Designing a minibinder against a MerR family transcriptional regulator

The surface that the binder covers on this MerR family transcriptional regulator is mostly helical. It is rich in leucines, interspersed with charged and aromatic side chains, and bordered by a long loop. The binder, 66 residues long, lays two helices across it.

Target sequence: MTTPSKSTAPTDEAGSDLTFYTTAELAREAGVTRRTVMHYAEIGLLPPDQVTASGRVLYAPYSLRLLRDLIDLRALGMTLEESRDMVTLRRATHAPDGTYRRDWVREDVPLSDEQLQRLQTRLHVLNSAYERQKDNLARFDRWLTKRFVATRDS

Starting binder sequence: SIREEIDRLFVAYDRASRAIREAAERRARGEGGRAGAIADLWEIVQHLIALPKSLDRLERALRELA

In silico complex, binder last:
């Protein structure tokens, strides 16, 4: 079993012990293929955090949280371009260590009022689609309830 | 159970819709400024991403019944 203590970062600030992931490790931790991680890296949504002297790419723990958010955004039905806007929004609402703080919005992240309006509009469109699915669920639930009641006194 | 997953899904839909309504109300009242608007959008996303996961759970429960 290898110990990570010998791989201390050159700047070893405050004794921070960051666990870095290879592409394969990051993919495994997030439950996606290596190809998915490489694709997101190629298009700039998930840039590597380091490249070693041997040319191997490495990802910090923040990148795992970002990758999980990207997976969730895609499952929500966002396109890759819409996901870019959401990643920018994410950067604005998260500290450098990747934690979310409502009372802390980064002013160095360029989000225009137009981008905010586009994102708000897109989220309302997505919610409207889910409201239609809710209506279908309600119809199914009523059918189940009627069947359940109809068999009670049999 | 399927009943539990249906109930959870309705709760998830309600949370997403409420988050959107409450964000709009904060904007109408002038609360939070630009920073609040940004945070509201991200929090709305967090409620919305729960919906596909809840739908997947219900779908799996239905398949297991078959």
């Amino acid at each position: 079993m290898t110990t990570p203590s010998k791989s201390t970062a050159p700047t070893d600030e405050a004794g921070s012990d960051l666990t870095f992931y290879t592409t394969a490790e990051l993919a495994r931790e997030a439950g996606v293929t290596r190809r998915t991680v490489m694709h997101y890296a190629e298009i700039g949504l998930l840039p590597p955090d380091q490249v070693t002297a041997s040319g191997r790419v490495l990802y910090a723990p923040y990148s795992l949280r970002l990758l999980r958010d990207l997976i969730d955004l895609r499952a929500l039905g966002m396109t890759l371009e819409e996901s870019r806007d959401m990643v920018t929004l994410r950067r604005a609402t998260h500290a450098p260590d990747g934690t979310y703080r409502r009372d802390w919005v980064r002013e160095d992240v360029p989000l225009s009022d137009e981008q905010l309006q586009r994102l708000q509009t897109r989220l309302h469109v997505l919610n409207s689609a889910y409201e239609r699915q809710k209506d279908n669920l309600a119809r199914f639930d009523r059918w189940l309830t009627k069947r359940f009641v109809a068999t009670r006194d049999s | 159970s399927i009943r539990e997953e249906i109930d959870r899904l309705f709760v998830a839909y309600d949370r997403a819709s409420r988050a959107i309504r409450e964000a709009a109300e904060r904007r109408a009242r002038g609360e939070g400024g630009r920073a609040g608007a940004i945070a509201d959008l991200w929090e709305i996303v967090q409620h919305l991403i729960a919906l596909p996961k809840s739908l997947d759970r219900l779908e799996r429960a239905l398949r297991e019944l078959a």

All structures and binding effects here are computed rather than measured, and may be mistaken. Each design makes substitutions in the best design so far, initially the starting binder, and they carry forward only where stated.

What does p.Leu41His, in the binder's second helix, do to binding?

Prediction: The design is predicted to bind more weakly. Leucine rests against target Leu89, Leu119 and Gln120, while histidine exchanges Leu119 for Leu116 and Leu123. A rigid, polar ring may fit poorly among these leucines.

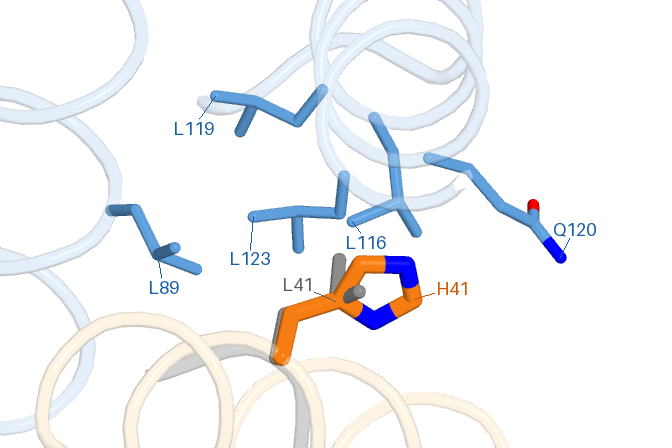
The p.Leu41His site, with the old side chain in gray, the new one in orange, and target Leu89, Leu116, Leu119, Gln120 and Leu123 in blue. Only one of the repeated predictions is pictured each time, with dashes for its possible hydrogen bonds; the text goes by what most predictions agree on, which may be fewer bonds.

How does p.Leu41Gln fare at the same position?

Prediction: Binding is predicted to stay about the same. Glutamine keeps the contacts with target Leu89 and Gln120 but loses Leu119. A flexible polar side chain seems acceptable, which suggests that histidine's difficulty lies more in shape than in polarity.

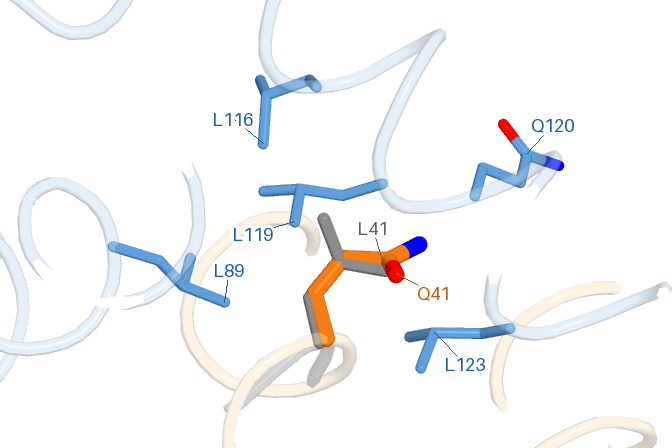
The p.Leu41Gln site with target Leu89, Leu119 and Gln120.

What follows from p.Ile38Ala, in the second helix?

Prediction: Little change in binding is expected. Isoleucine nestles among target Leu89, Val105, Leu111 and Leu116, which alanine only grazes. The contacts do not explain why giving up this much nonpolar packing is tolerated.

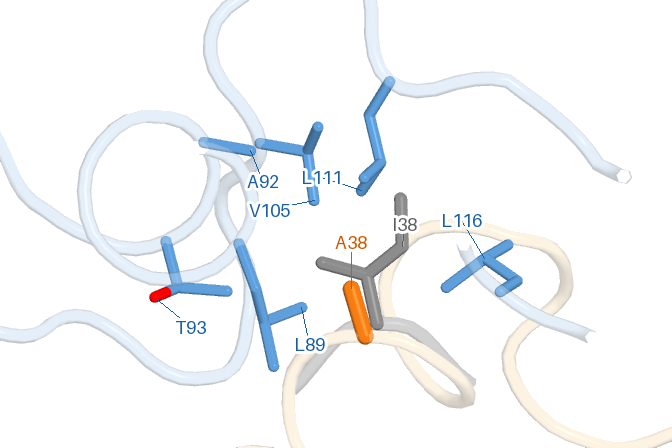
The p.Ile38Ala site with target Leu89, Val105, Leu111 and Leu116.

How does the binder respond to p.Phe10Val, in its first helix?

Prediction: It is predicted to bind worse. The phenylalanine ring spans target Lys134, Leu137, Ala138 and Asp141, whereas valine reaches only Leu137. The smaller side chain probably covers too little of this target helix.

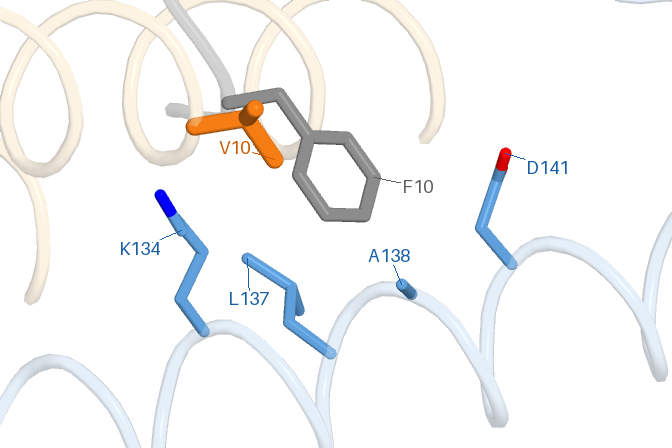
The p.Phe10Val site with target Lys134, Leu137, Ala138 and Asp141.

What is the effect of p.Pro52Arg, in the second helix?

Prediction: This design is predicted to bind more tightly, and it becomes the best design so far. Both side chains touch target Leu76, so the local contacts offer little explanation. Elsewhere, binder Tyr13 gains a hydrogen bond to the backbone of target Lys134. Proline interrupts a helix's backbone hydrogen bonding, so replacing it may steady the helix. Arg52 carries forward.

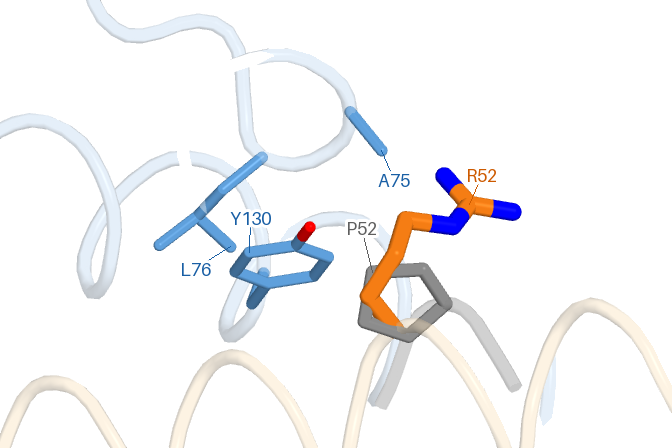
The p.Pro52Arg site with target Ala75, Leu76 and Tyr130.

What happens with p.Trp42Arg, also in the second helix?

Prediction: The binder is predicted to bind far worse. Tryptophan lies against target Met86, Arg90, Thr93, His94 and Tyr100. The arginine variant cannot be placed reliably, so its contacts are unknown. Plausible causes are the loss of a broad aromatic surface and the arrival of a positive charge near target Arg90.

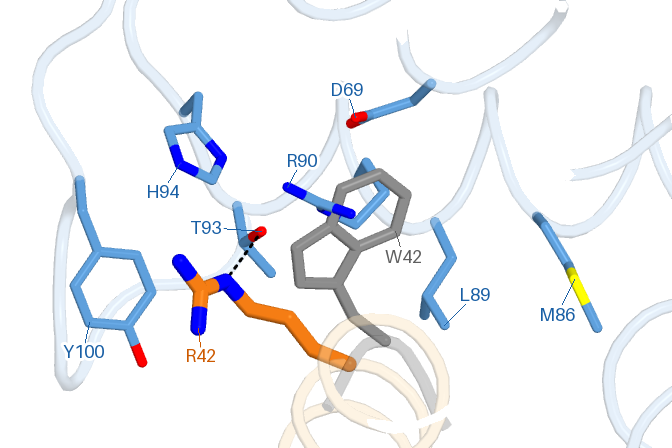
The p.Trp42Arg site with target Met86, Arg90, Thr93, His94 and Tyr100.

How do p.Ile38Val and p.Ile49Gly act together in the second helix?

Prediction: The pair is predicted to weaken binding greatly. Binder Val38 retains target Leu89, Val105 and Leu116 but loses Val109. Binder Ile49 touches target Asp72, while glycine merely brushes Leu76. Glycine lacks a side chain and tends to loosen helices, and position 38 tolerates alanine in the starting binder. Gly49 is therefore the likelier cause, although no design isolates it.

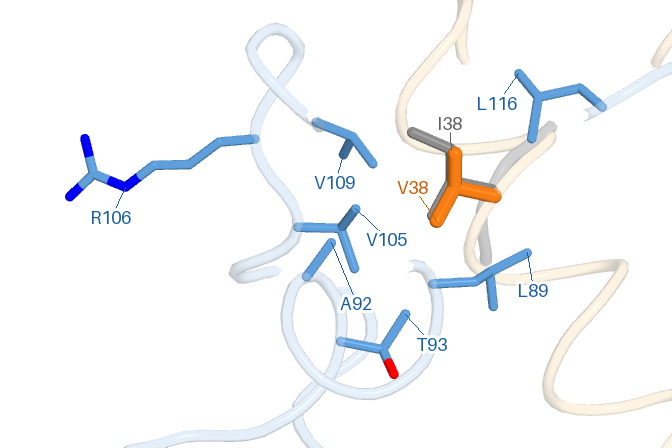
The p.Ile38Val site with target Leu89, Val105, Val109 and Leu116.

Does p.Leu48Val, in the second helix, alter binding?

Prediction: The design is predicted to bind more weakly. Leucine bridges target Leu76, Leu123 and Tyr130, and valine no longer reaches Leu123. Its shorter reach and lower preference for helices may both contribute.

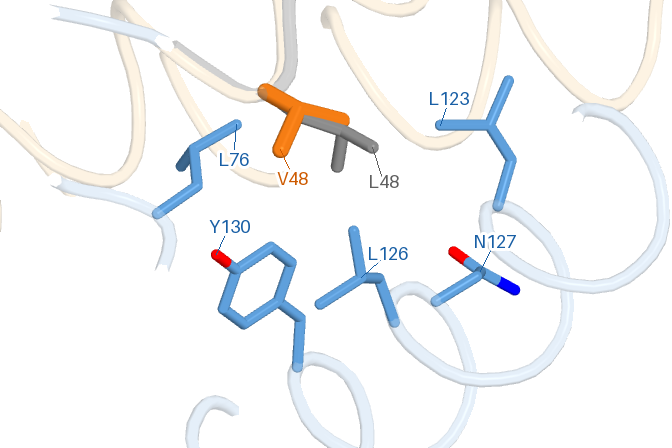
The p.Leu48Val site with target Leu76, Leu123 and Tyr130.

What comes of p.Val45Met, a turn earlier in that helix?

Prediction: With methionine, the binder is predicted to bind worse. Valine meets target Met86 and Leu123, while methionine meets Leu73 and Met86. Binder Tyr13 also loses its hydrogen bond to the target backbone. The site is nonpolar, so the difficulty may be too little room for the longer side chain.

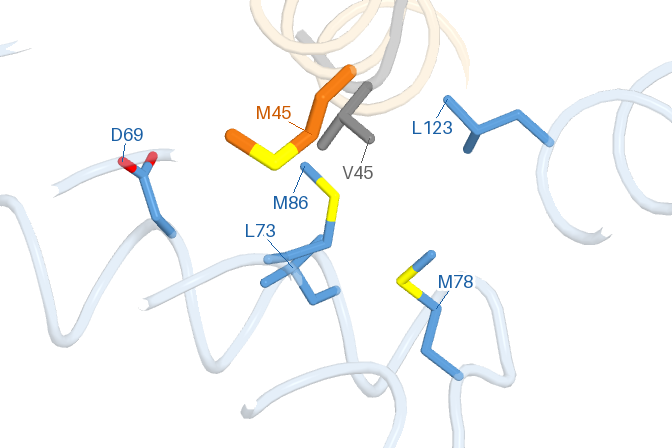
The p.Val45Met site with target Leu73, Met86 and Leu123.

What results from combining p.Leu9Phe in the first helix with p.Arg34Met in the second?

Prediction: The design is predicted to bind about as well as the best design so far. Binder Phe9 adds target Gln133 and Lys134 to the existing Leu137 contact. Binder Met34 touches target Leu116 but gives up arginine's salt bridge to Asp113 and its hydrogen bonds to the backbone of Glu107, Val109 and Leu111. A gain may offset a loss, or neither substitution may matter much.

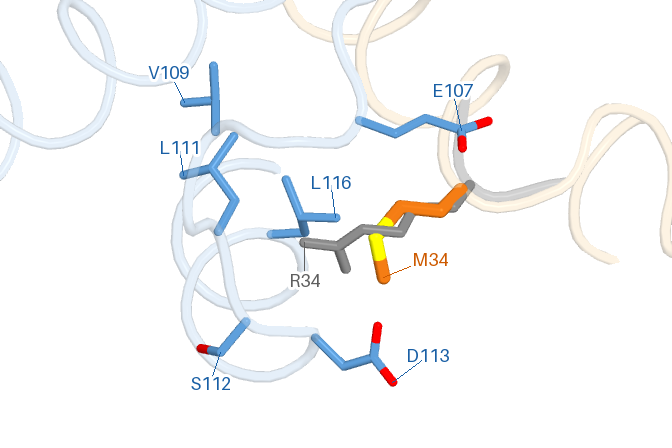
The p.Arg34Met site with target Glu107, Val109, Leu111, Asp113 and Leu116.

How does p.Arg34Tyr fare on its own?

Prediction: Weaker binding is predicted. Tyrosine touches target Val105 and keeps a hydrogen bond to the Leu111 backbone, but arginine's other loop bonds and its salt bridge disappear. Methionine also forgoes these in the preceding design, so the stiff ring may carry a cost of its own, or binder Phe9 may compensate there.

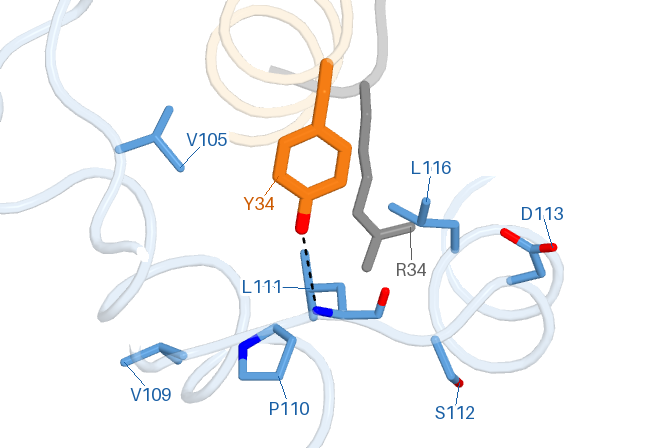
The p.Arg34Tyr site with target Val105, Val109, Leu111 and Asp113.

What does p.Tyr13Thr do in the first helix?

Prediction: Modelled binding is essentially unchanged. Tyrosine lies along target Tyr130, Gln133, Lys134 and Leu137 and hydrogen bonds to the Lys134 backbone, while threonine touches only Glu131 and Lys134. A new hydrogen bond between binder Ser17 and target Asn127 may help make up the difference.

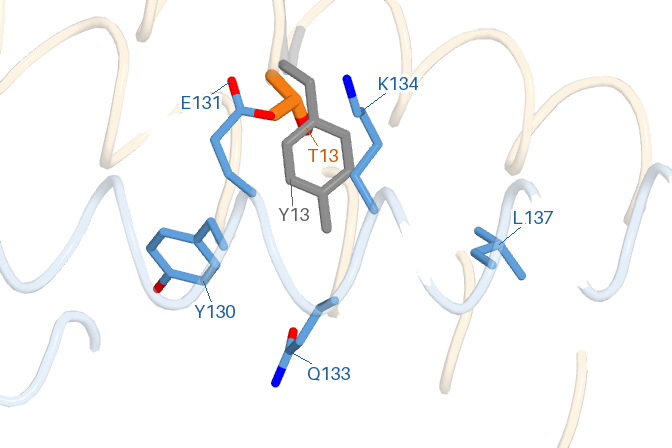
The p.Tyr13Thr site with target Tyr130, Glu131, Gln133, Lys134 and Leu137.

What happens when p.Ile6Val in the first helix accompanies p.Val45Gln in the second?

Prediction: Binding is expected to hold roughly level. Binder Val6 keeps isoleucine's contact with target Phe140 and adds Leu137 and Asp141. Binder Gln45, like methionine at that position, keeps target Met86 and trades Leu123 for Leu73. The effects of the two substitutions cannot be separated.

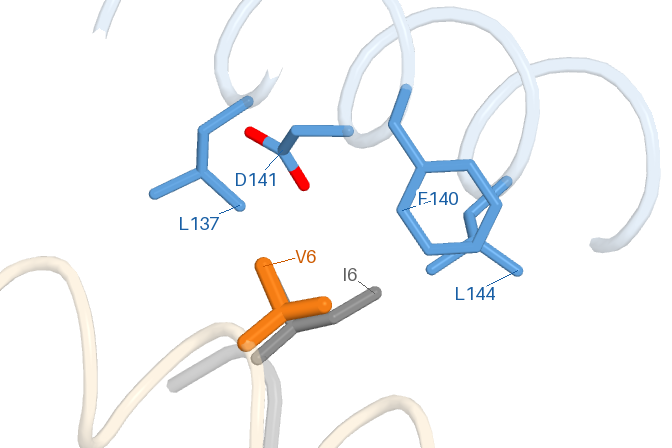
The p.Ile6Val site with target Leu137, Phe140, Asp141 and Leu144.

How does the binder respond to p.Val45Ala?

Prediction: It is predicted to bind better, and Ala45 joins Arg52 in the best design so far. Where valine presses against target Met86 and Leu123, alanine only skims them, along with Leu73 and Leu76. Binder Ile20 now reaches target His124, and binder Ile49 reaches target Leu73. A small, helix-favoring residue may let the surfaces settle together, consistent with methionine's weaker predicted binding.

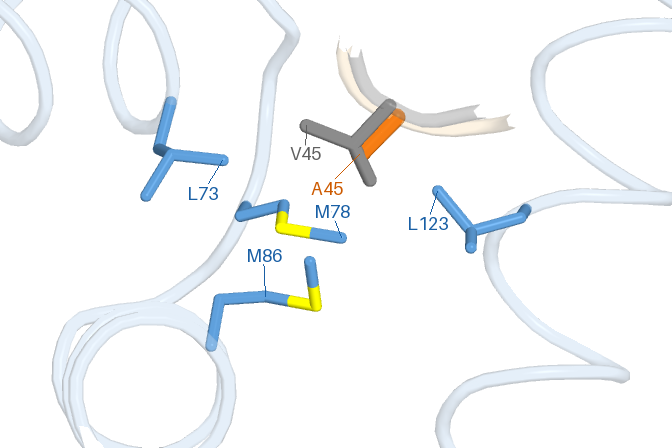
The p.Val45Ala site with target Leu73, Met78, Met86 and Leu123.

What is the effect of p.Ala50Arg, in the second helix?

Prediction: No appreciable change in binding is predicted. Neither alanine nor arginine makes lasting contact with the target, so the added charge probably faces solvent.

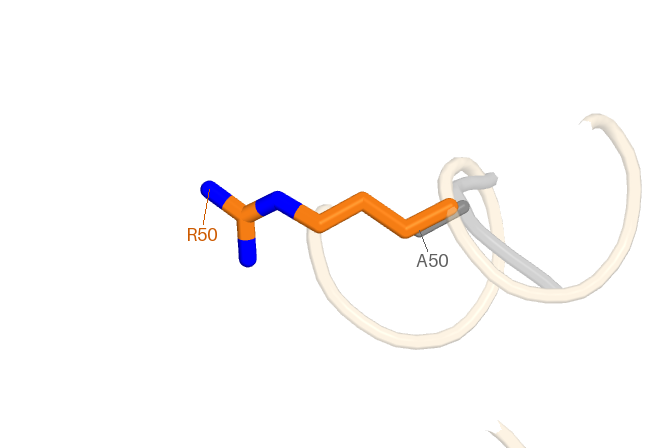
The p.Ala50Arg site, with no target residue near enough to be drawn.

How do p.Ala24Phe in the first helix and p.Leu58Ala in the second fare together?

Prediction: The design is predicted to bind more tightly, and both substitutions are kept. Binder Ala24 has no lasting target contact, but phenylalanine reaches target Gln120, Leu123 and His124. Binder position 58 only grazes target Leu137 with either side chain. Elsewhere, binder Tyr13 gains hydrogen bonds to target Glu131, while binder Ile6 loses its packing against the target. The new aromatic contact is a plausible source of the gain, but neither substitution is tested alone.

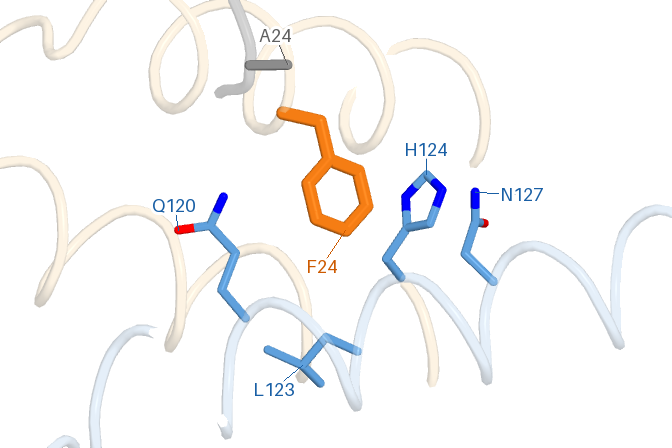
The p.Ala24Phe site with target Gln120, Leu123, His124 and Asn127.

The best design overall combines p.Ala24Phe, p.Val45Ala, p.Pro52Arg and p.Leu58Ala. It is predicted to bind far better than the starting binder, and its interface is modelled with confidence.

Final binder sequence: SIREEIDRLFVAYDRASRAIREAFERRARGEGGRAGAIADLWEIAQHLIALRKSLDRAERALRELA

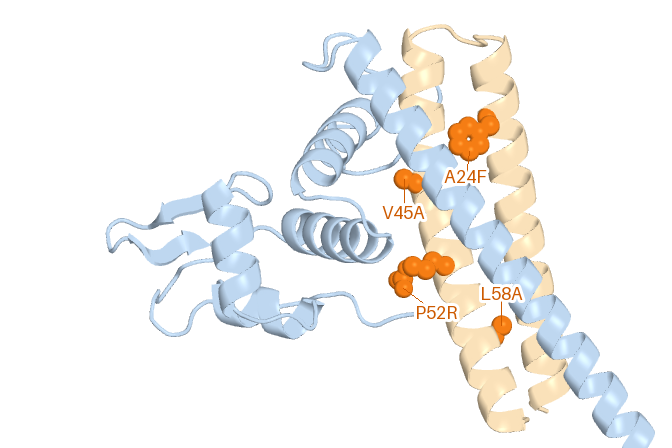
The whole final complex, with the target in pale blue, the binder in pale orange, and the side chains that differ from the start as orange spheres.

Against this target, the predictions favor large nonpolar side chains at a few binder positions: Trp42 against target Met86, Arg90, His94 and Tyr100, Leu48 between target Leu76 and Leu123, and Phe10 over target Leu137 and Asp141. Paired substitutions also support keeping binder Ile49 and adding Phe24 together with Ala58. In the second helix, the predictions prefer a small alanine at 45 and arginine over proline at 52. Binder Arg34 suits the target loop and Asp113, although methionine is tolerated alongside binder Phe9.

Binder positions 13, 38 and 50 accept the single substitutions tried, and 41 accepts glutamine. The predictions disfavor arginine at 42 and the combination of Val38 with Gly49 most strongly, followed by valine at 10 or 48, methionine at 45, histidine at 41 and tyrosine at 34.